Side-chain edits to a minibinder against an archaeal DUF1801 protein

The starting design is a 65-residue minibinder that lies against its target, an archaeal DUF1801 domain-containing protein, with a loop and its second and third helices. All structures described here, and all rises and falls in binding, come from computation and have not been checked by experiment.

Target sequence: MKNAELAVLFFRLKDMLSKYESFLRIVKDEDGYYRLYTPTRRPFMGICVQRKHVGVYVMPMCENEFLVGELSEKQIGKGTLGFTRDDDPFLEKMPSFIERCFQHCIDTNQVPMD

Starting binder sequence: PPPTEAEVEAALEPVVDVYLEAPEDEPPMPARAFGLFVDVFKALPGGFTYEEYEEIFERLVERRR

Predicted structure:
């Protein structure tokens, strides 16, 4: 992990993804680096601890920019959110954002249901 | 027709430039490079999977080290 001071933030974000793991493929699961792909072998979401922030890499945002909603305040790239503090109030918006991204993948047949 | 590997490599070279200019974010690739990488993947018709694009990208980065 590049920055151990960000460990709480990393694990908090990873925990928000845990309920989706049974529908997805875990392709990386290392200290400070966690990546989920769809069953159709495309990225869903990745969390990486960098030197100064935790990056959240979100393929669904690249496919539909309107998914980001209020989290646009945290956007540091086209498909990327950045967090620096584990007390960031925008973290409370992440569970609903993840759900919107997951529903996007269902709606576009990237996560087969049934 | 689907792109050749050489055509994918040529399209990814500018993304490699951006990646190497931002030494703070490795791995995964820097936030700006990620968006550009996805744009390349979406712009080229079929033939290679996202994971194959990643493999090609990693080889291009390795060639410069």
């Amino acid at each position: 992990m590049k920055n151990a001071e960000l460990a709480v933030l990393f694990f908090r974000l990873k925990d928000m993804l845990s309920k989706y793991e049974s529908f997805l493929r875990i392709v990386k699961d290392e200290d400070g680096y966690y990546r989920l792909y769809t069953p159709t072998r495309r990225p869903f979401m990745g969390i990486c601890v960098q030197r100064k922030h935790v990056g959240v890499y979100v393929m669904p945002m690249c496919e539909n920019e309107f998914l980001v909603g209020e989290l646009s305040e945290k956007q540091i790239g086209k498909g990327t959110l950045g967090f620096t503090r584990d007390d960031d109030p925008f973290l409370e918006k992440m569970p609903s954002f993840i759900e919107r991204c997951f529903q996007h993948c269902i709606d576009t047949n990237q996560v087969p249901m049934d | 027709p689907p792109p050749t590997e050489a055509e994918v490599e040529a399209a990814l070279e500018p993304v490699v430039d951006v990646y190497l200019e931002a030494p703070e974010d490795e791995p995964p690739m820097p936030a700006r490079a990620f968006g550009l990488f996805v744009d390349v993947f979406k712009a080229l018709p079929g033939g290679f999977t996202y994971e194959e694009y990643e493999e090609i990208f990693e080889r291009l980065v390795e060639r410069r080290r």

In the binder's loop, the backbones of E26 and M29 hydrogen-bond to target K2 and Y57, respectively, and P28 rests against target Y33 and C48. Along helix 2, A31 meets target I76 and T80, F34 covers target Y57 and G79, and V38 and F41 converge on target M59. Binder D39 forms a salt bridge with target K78, and binder K42 reaches the backbone of target C62. From helix 3, Y50 lies against target Y37, P43 and M59, while E51 and E54 pair with target R41 and R35. All edits are to the binder, and each variant is made from and compared with the running best, initially this design.

The variant V38Y/K42G ranks far worse than the starting design. Binder V38 fits against target M59 and C62, and binder K42 hydrogen-bonds to the C62 backbone, but the variant cannot be placed reliably on the target. Tyrosine adds considerable bulk, while glycine removes a side chain and tends to loosen a helix. Either could be responsible.

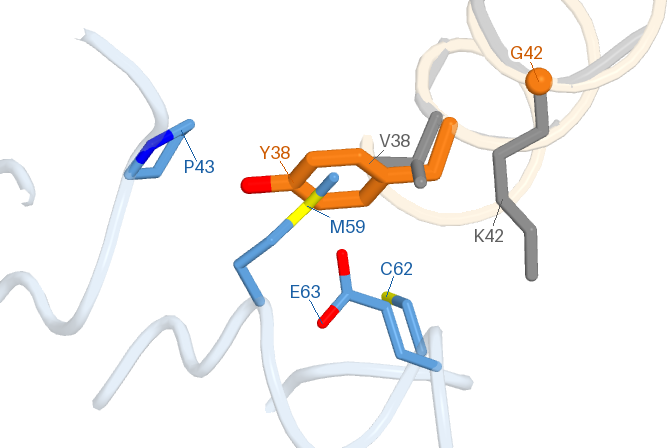
V38Y/K42G laid onto the earlier pose beside target P43, M59, C62 and E63, with old side chains in gray, new ones in orange and target residues in blue. In every panel, a dashed line is a polar contact in that particular model; the discussion ignores those that don't recur across predictions.

D25L is predicted to be tolerated, with essentially no change in rank, and is not kept. The loop aspartate only grazes target K2, Q50 and H53. With leucine, the backbone at this position hydrogen-bonds to K2, and binder E26 and P27 gain contacts with target Q50. These additions bring no net benefit, and the acid itself appears dispensable here.

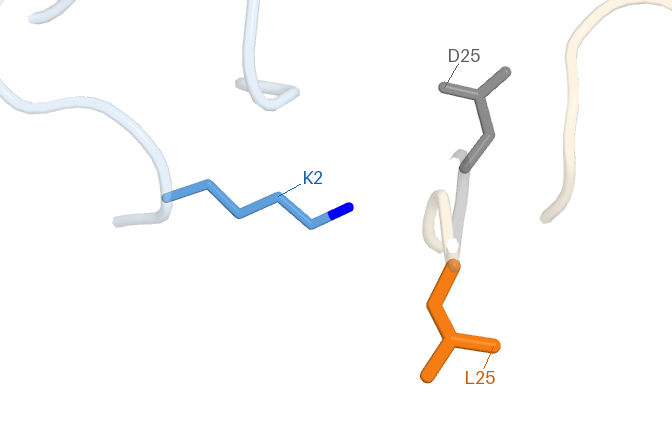
D25L near target K2, with the old binder laid onto the new pose.

With A31T/F34I, computed binding drops sharply. In helix 2, A31 sits against target I76 and T80 and F34 against target Y57 and G79, and no dependable pose remains once both are replaced. Threonine and isoleucine branch close to the backbone, which suits a helix less well, and isoleucine lacks a flat aromatic face. The separate effects are unresolved.

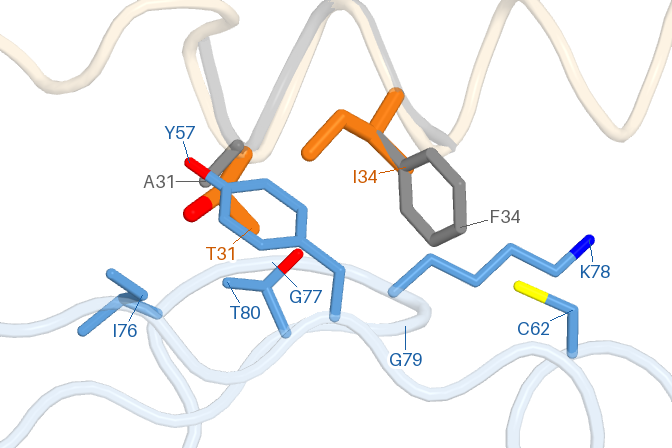
A31T/F34I on the earlier pose, with target Y57, I76, G79 and T80 among the residues drawn.

F34Y on its own ranks lower than the running best. Tyrosine keeps the ring that lies over target Y57 and G79 and adds only a hydroxyl, yet the binder's position becomes uncertain. The site probably has a close, nonpolar fit, with little room or no partner for an extra polar group.

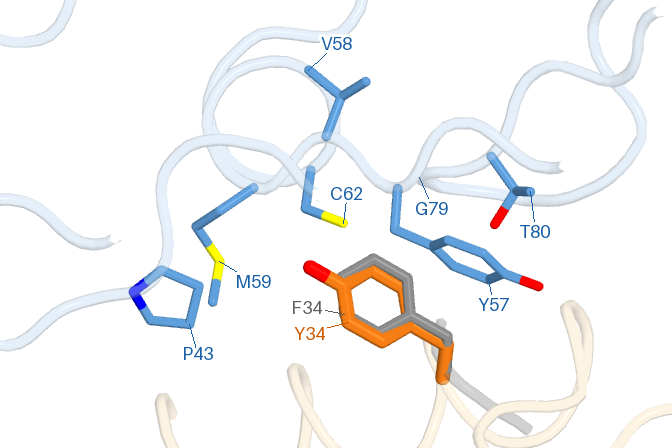
F34Y amid target residues including Y57, V58, M59 and G79.

The modelled interface deteriorates severely with Y50V. The tyrosine in helix 3 spans target Y37, P43 and M59, and with valine no trustworthy arrangement of the complex emerges. A short, branched side chain presumably cannot cover the same surface. Because the edit is made alone, the loss can be assigned to this position.

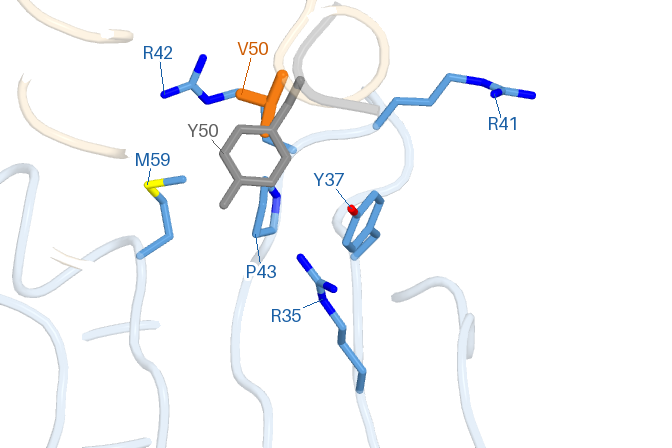
Y50V with nearby target residues, including Y37, P43 and M59.

E24P/Y50L is predicted to be highly damaging. Binder E24 is a loop residue that merely brushes target K2, Q50 and R51, whereas Y50 is firmly engaged, and the variant has no well-defined pose. In light of Y50V, loss of the ring is the likelier cause, suggesting that a longer aliphatic chain is still inadequate. Proline could also contribute by constraining the loop.

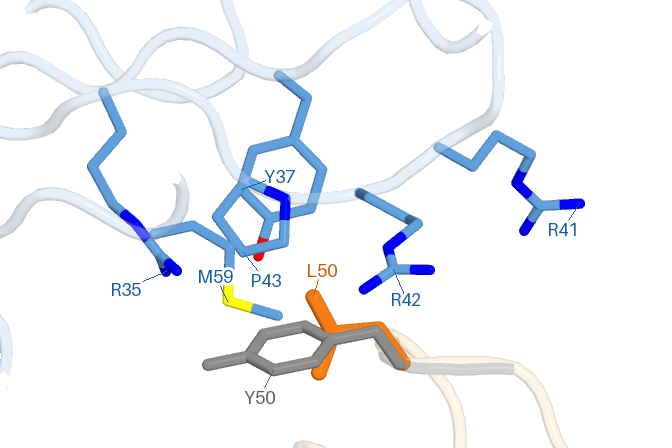
Y50L laid onto the earlier pose near target Y37, P43 and M59.

The pair V38E/E51H ranks far below the running best. It puts a charge where binder V38 meets the nonpolar side chains of target M59 and C62, and removes the acid with which binder E51, lying along target Y37, pairs with target R41. The resulting complex is too uncertain to inspect. Both edits are chemically plausible causes, and neither is isolated.

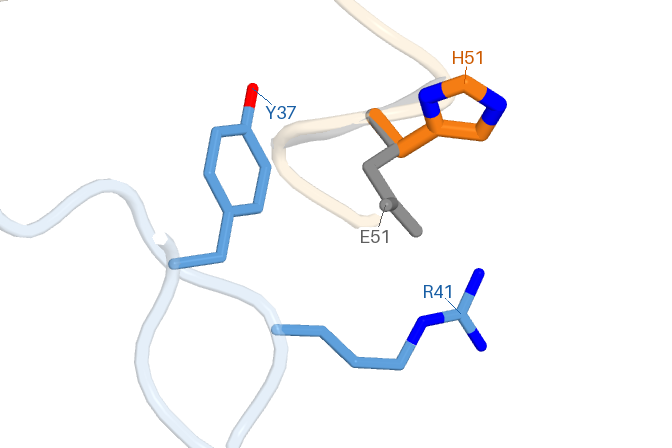
E51H on the earlier pose beside target Y37 and R41.

Computed binding goes down with E51W. Tryptophan could in principle lie against target Y37 as the glutamate does, but it cannot form the salt bridge to target R41, and the model no longer settles on a clear placement. This suggests that a larger ring surface is a poor exchange for negative charge at this position.

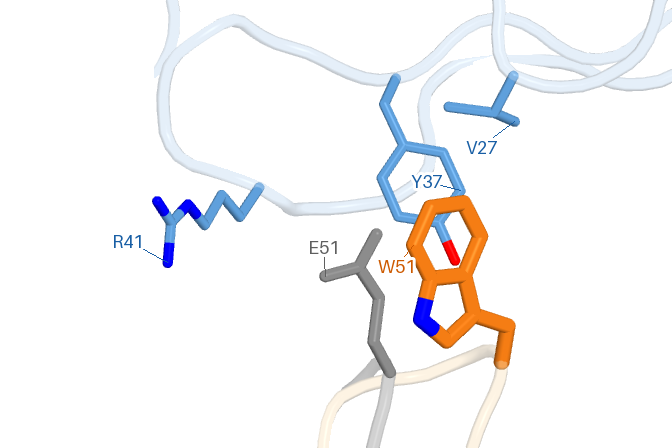
E51W with target V27, Y37 and R41.

P27S is predicted to be advantageous and becomes the running best. The loop proline has only glancing contact with target K2 and Q50, whereas the serine's backbone hydrogen-bonds to K2. The backbones of binder E24 and D25 now do so too, and binder M29 settles against target Y57. Releasing the proline ring restores a backbone NH and some flexibility, which may let the whole loop fit more closely.

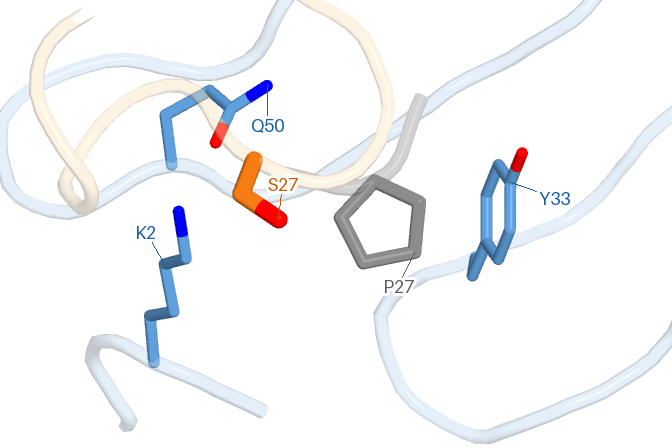
P27S beside target K2, Y33 and Q50.

P23E/E24D ranks higher than the P27S design, and both edits are carried forward. Position 23 has no lasting contact with the target before or after. At position 24, the backbone hydrogen bond moves from target K2 to target R51, while binder M29 gains contact with target Y33 and binder D25 loses contact with R51. Added negative charge or loop freedom may help near these basic residues, but the contacts give no clear explanation.

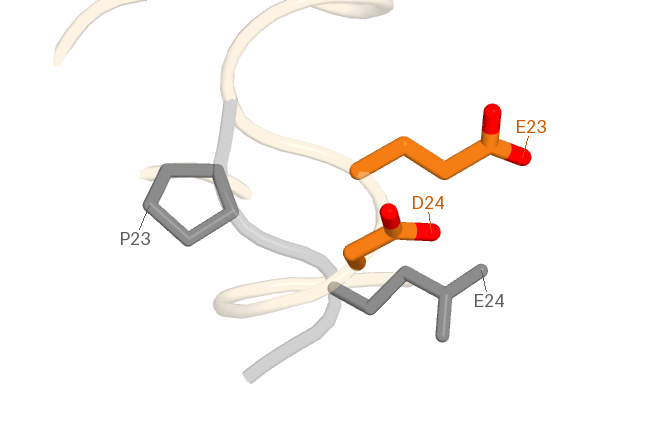
P23E/E24D, with no target residue close enough to be drawn.

Under A31L/E51K, computed binding falls steeply. Leucine enlarges the side chain facing target I76 and T80, and lysine puts a positive charge where glutamate pairs with target R41. No reliable pose is found. Repulsion from the arginine would agree with the other replacements of E51, although the share due to leucine is unknown.

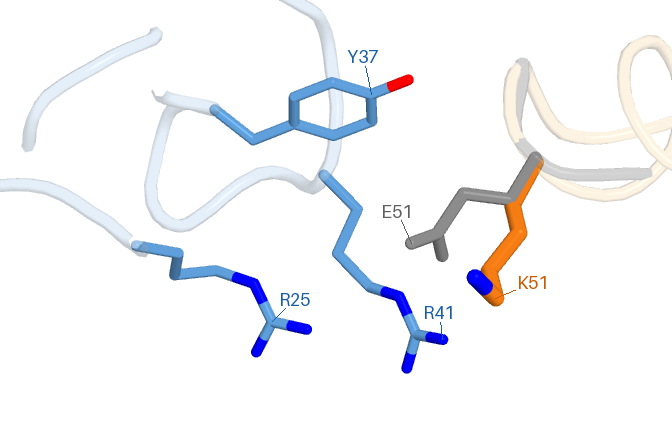
E51K laid onto the earlier pose among target R25, Y37 and R41.

P28Q/A31I also ranks much lower than the running best. Binder P28 lies against target Y33 and C48 and binder A31 against target I76 and T80, and the variant's placement is unresolved. Unlike the proline formerly beside it, P28 makes substantial contact, so a flexible, polar glutamine may cost both fit and loop shape. The branched isoleucine could equally be at fault.

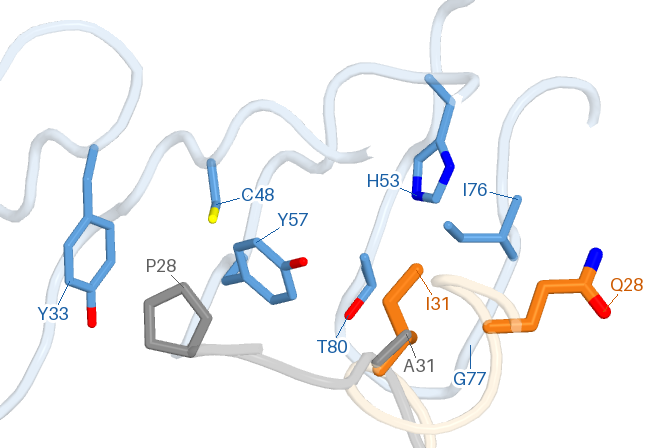
P28Q/A31I on the earlier pose, with target residues including Y33, C48, I76 and T80.

The modelled interface deteriorates with the conservative pair D39E/Y50F. Glutamate preserves the salt bridge to target K78, and phenylalanine preserves the contacts with target P43 and M59, so the contacts do not account for the decline. Either the longer acid or the missing hydroxyl may matter. The pose survives, as it does not with valine or leucine at position 50, which is consistent with a preference for an aromatic ring.

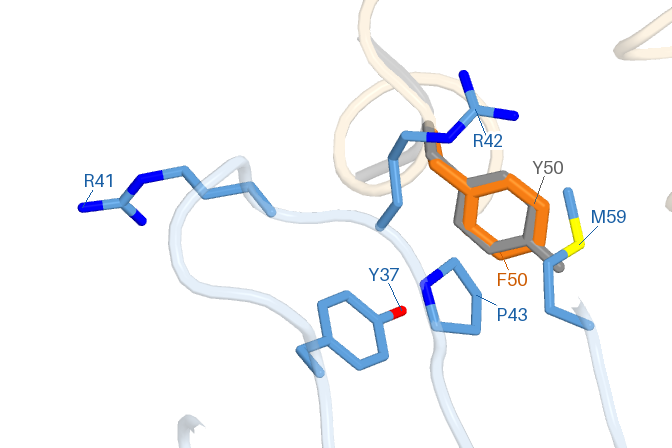
Y50F beside target Y37, R41, R42, P43 and M59.

With E26Y/D39S, computed binding goes up, and this variant becomes the running best. In the loop, E26 offers a backbone hydrogen bond to target Q50, whereas tyrosine lies against both Q50 and target H53. In helix 2, serine gives up the salt bridge and scarcely reaches target K78.

The surrounding loop adjusts as well. Binder D24 trades its backbone hydrogen bond to target R51 for a salt bridge, and binder S27 bonds to target K2 through its side chain instead of its backbone and takes over from P28 against target Y33. The new aromatic contact is an appealing explanation, but neither edit is tested alone. The K78 salt bridge is evidently not required in this setting.

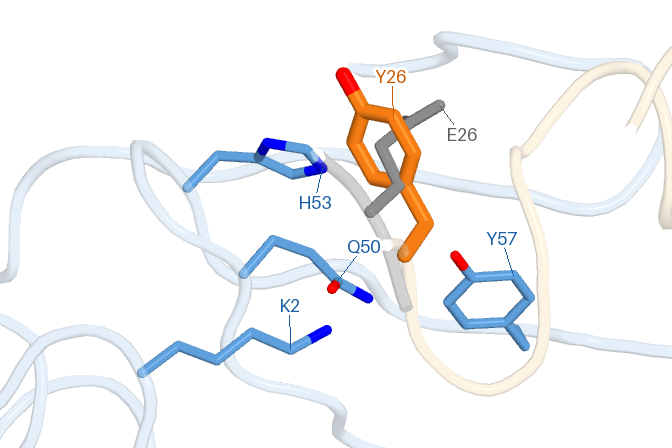
E26Y with target K2, Q50, H53 and Y57.

D24Q/A31Q is predicted to do heavy damage. Glutamine at position 24 removes the charge that pairs with target R51, and at position 31 it brings a long polar side chain to target I76 and T80. The model gives no credible pose, so a lost salt bridge cannot be distinguished from a poorer fit of helix 2.

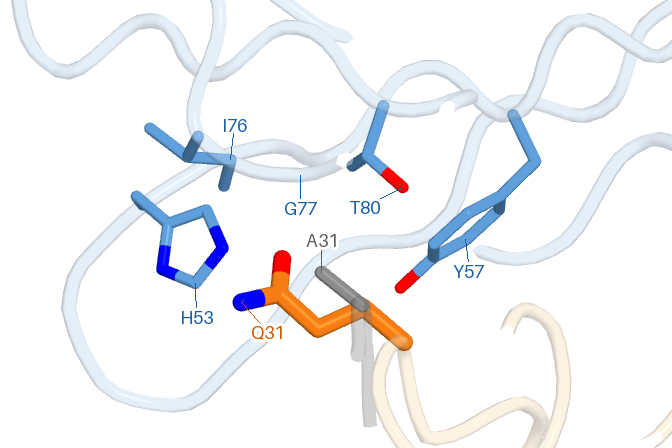
A31Q near target H53, Y57, I76, G77 and T80.

The helix 2 variant G35S/F41L ranks far worse than the running best. Binder G35 lies just within reach of target K78, and binder F41 rests against target M59, but the edited binder has no secure placement. Serine may intrude where the helix passes near the target, or leucine may cover the methionine less well than a ring does.

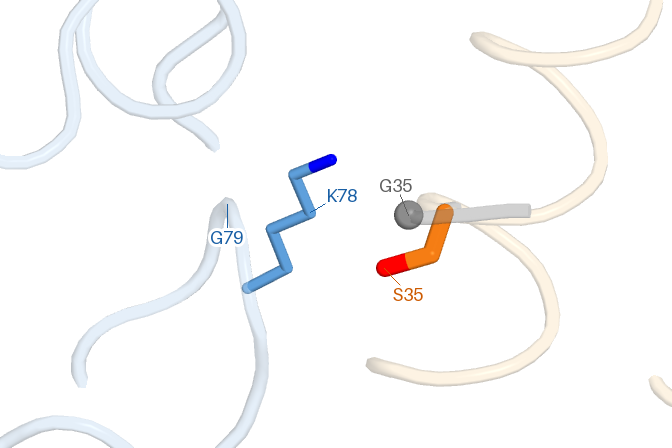
G35S beside target K78 and G79.

K42G alone lowers computed binding greatly. In the running best, this binder lysine lies against target E63, although it is also near the like charge of target R42, and with glycine the pose becomes indeterminate. The loss may combine a missing contact with a less stable end to helix 2. K42G could therefore be enough to explain the result of V38Y/K42G, leaving the effect of V38Y open.

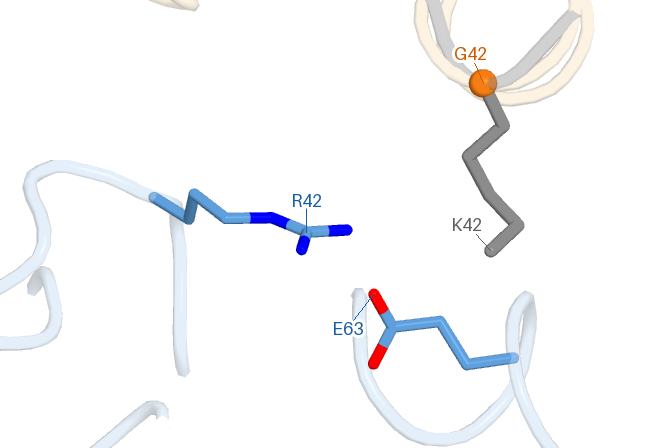
K42G laid onto the earlier pose next to target R42 and E63.

The modelled interface deteriorates badly with M29L/F34V, and no firm pose is obtained. Binder M29 hydrogen-bonds to target Y57 through its backbone, which leucine could in principle also do. Binder F34 by now touches target Y57, V58, M59 and G79, a surface valine is unlikely to fill. The other edits of F34 make it the stronger suspect, without excluding M29L.

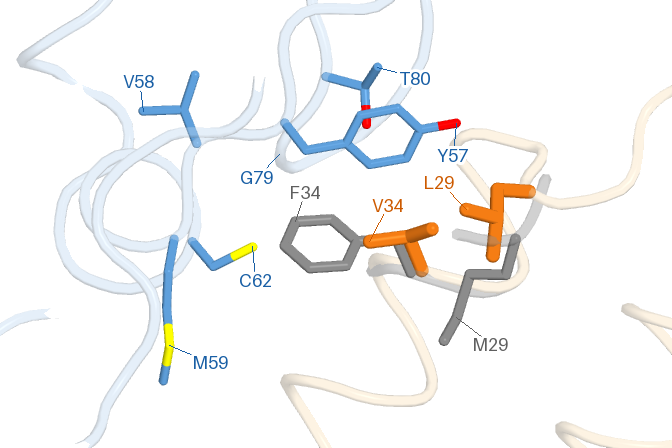
M29L/F34V on the earlier pose, with target residues including Y57, V58, M59 and G79.

A31E/K42S ranks lower than the running best. The glutamate keeps the contacts with target I76 and T80, reaches target Y57 and hydrogen-bonds to target H53, so a larger side chain can be accommodated at position 31. The serine, however, has no steady target contact, binder Y26 loses H53, and binder Y50 loses target Y37. The new hydrogen bond may come at the tyrosine's expense, and losing K42 may add to the cost.

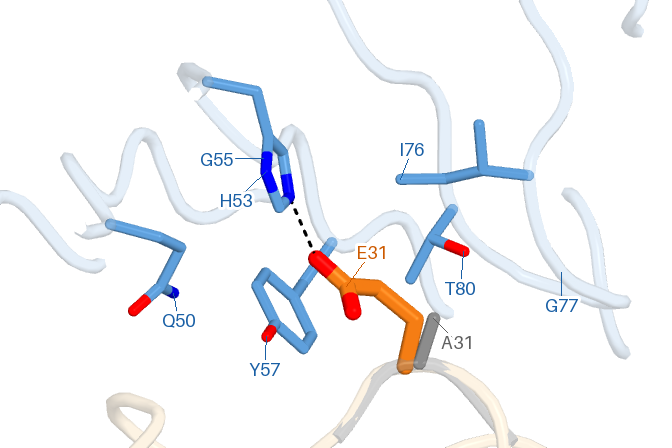
A31E among target residues including H53, Y57, I76 and T80.

The best design overall is thus P23E/E24D/E26Y/P27S/D39S, which ranks far better than the starting design and has a confidently predicted interface.

Final binder sequence: PPPTEAEVEAALEPVVDVYLEAEDDYSPMPARAFGLFVSVFKALPGGFTYEEYEEIFERLVERRR

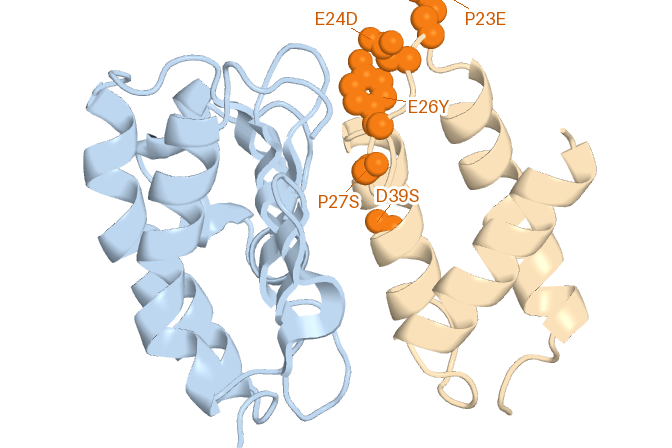
The final complex, with the target in pale blue, the binder in pale orange and side chains that differ from the start as orange spheres.

For this target, the predictions favor a binder that covers the surface around target Y57, M59 and P43 with aromatic and nonpolar side chains. Phenylalanine is preferred at binder position 34, where even tyrosine is unfavorable, and tyrosine at position 50, where aliphatic replacements fare very poorly. Binder P28, M29, A31, G35, V38 and F41 are best retained, although they are edited only in pairs. Alanine is the safest choice at 31, since every variant replacing it ranks lower, even when the new residue fits. Position 42 favors lysine beside target E63, and glycine should be avoided there.

The predictions also favor acids facing the target's arginines: binder E51 pairs with R25 and R41, D24 with R51, and the untested E54 with R35. Variants with an aromatic or basic residue at 51 all rank lower, whereas the acid facing target K78 can be given up. The most room for predicted gain lies in the binder's loop, where serine is preferred to proline at 27 beside target K2, and the best design places a tyrosine at 26 against target Q50 and H53.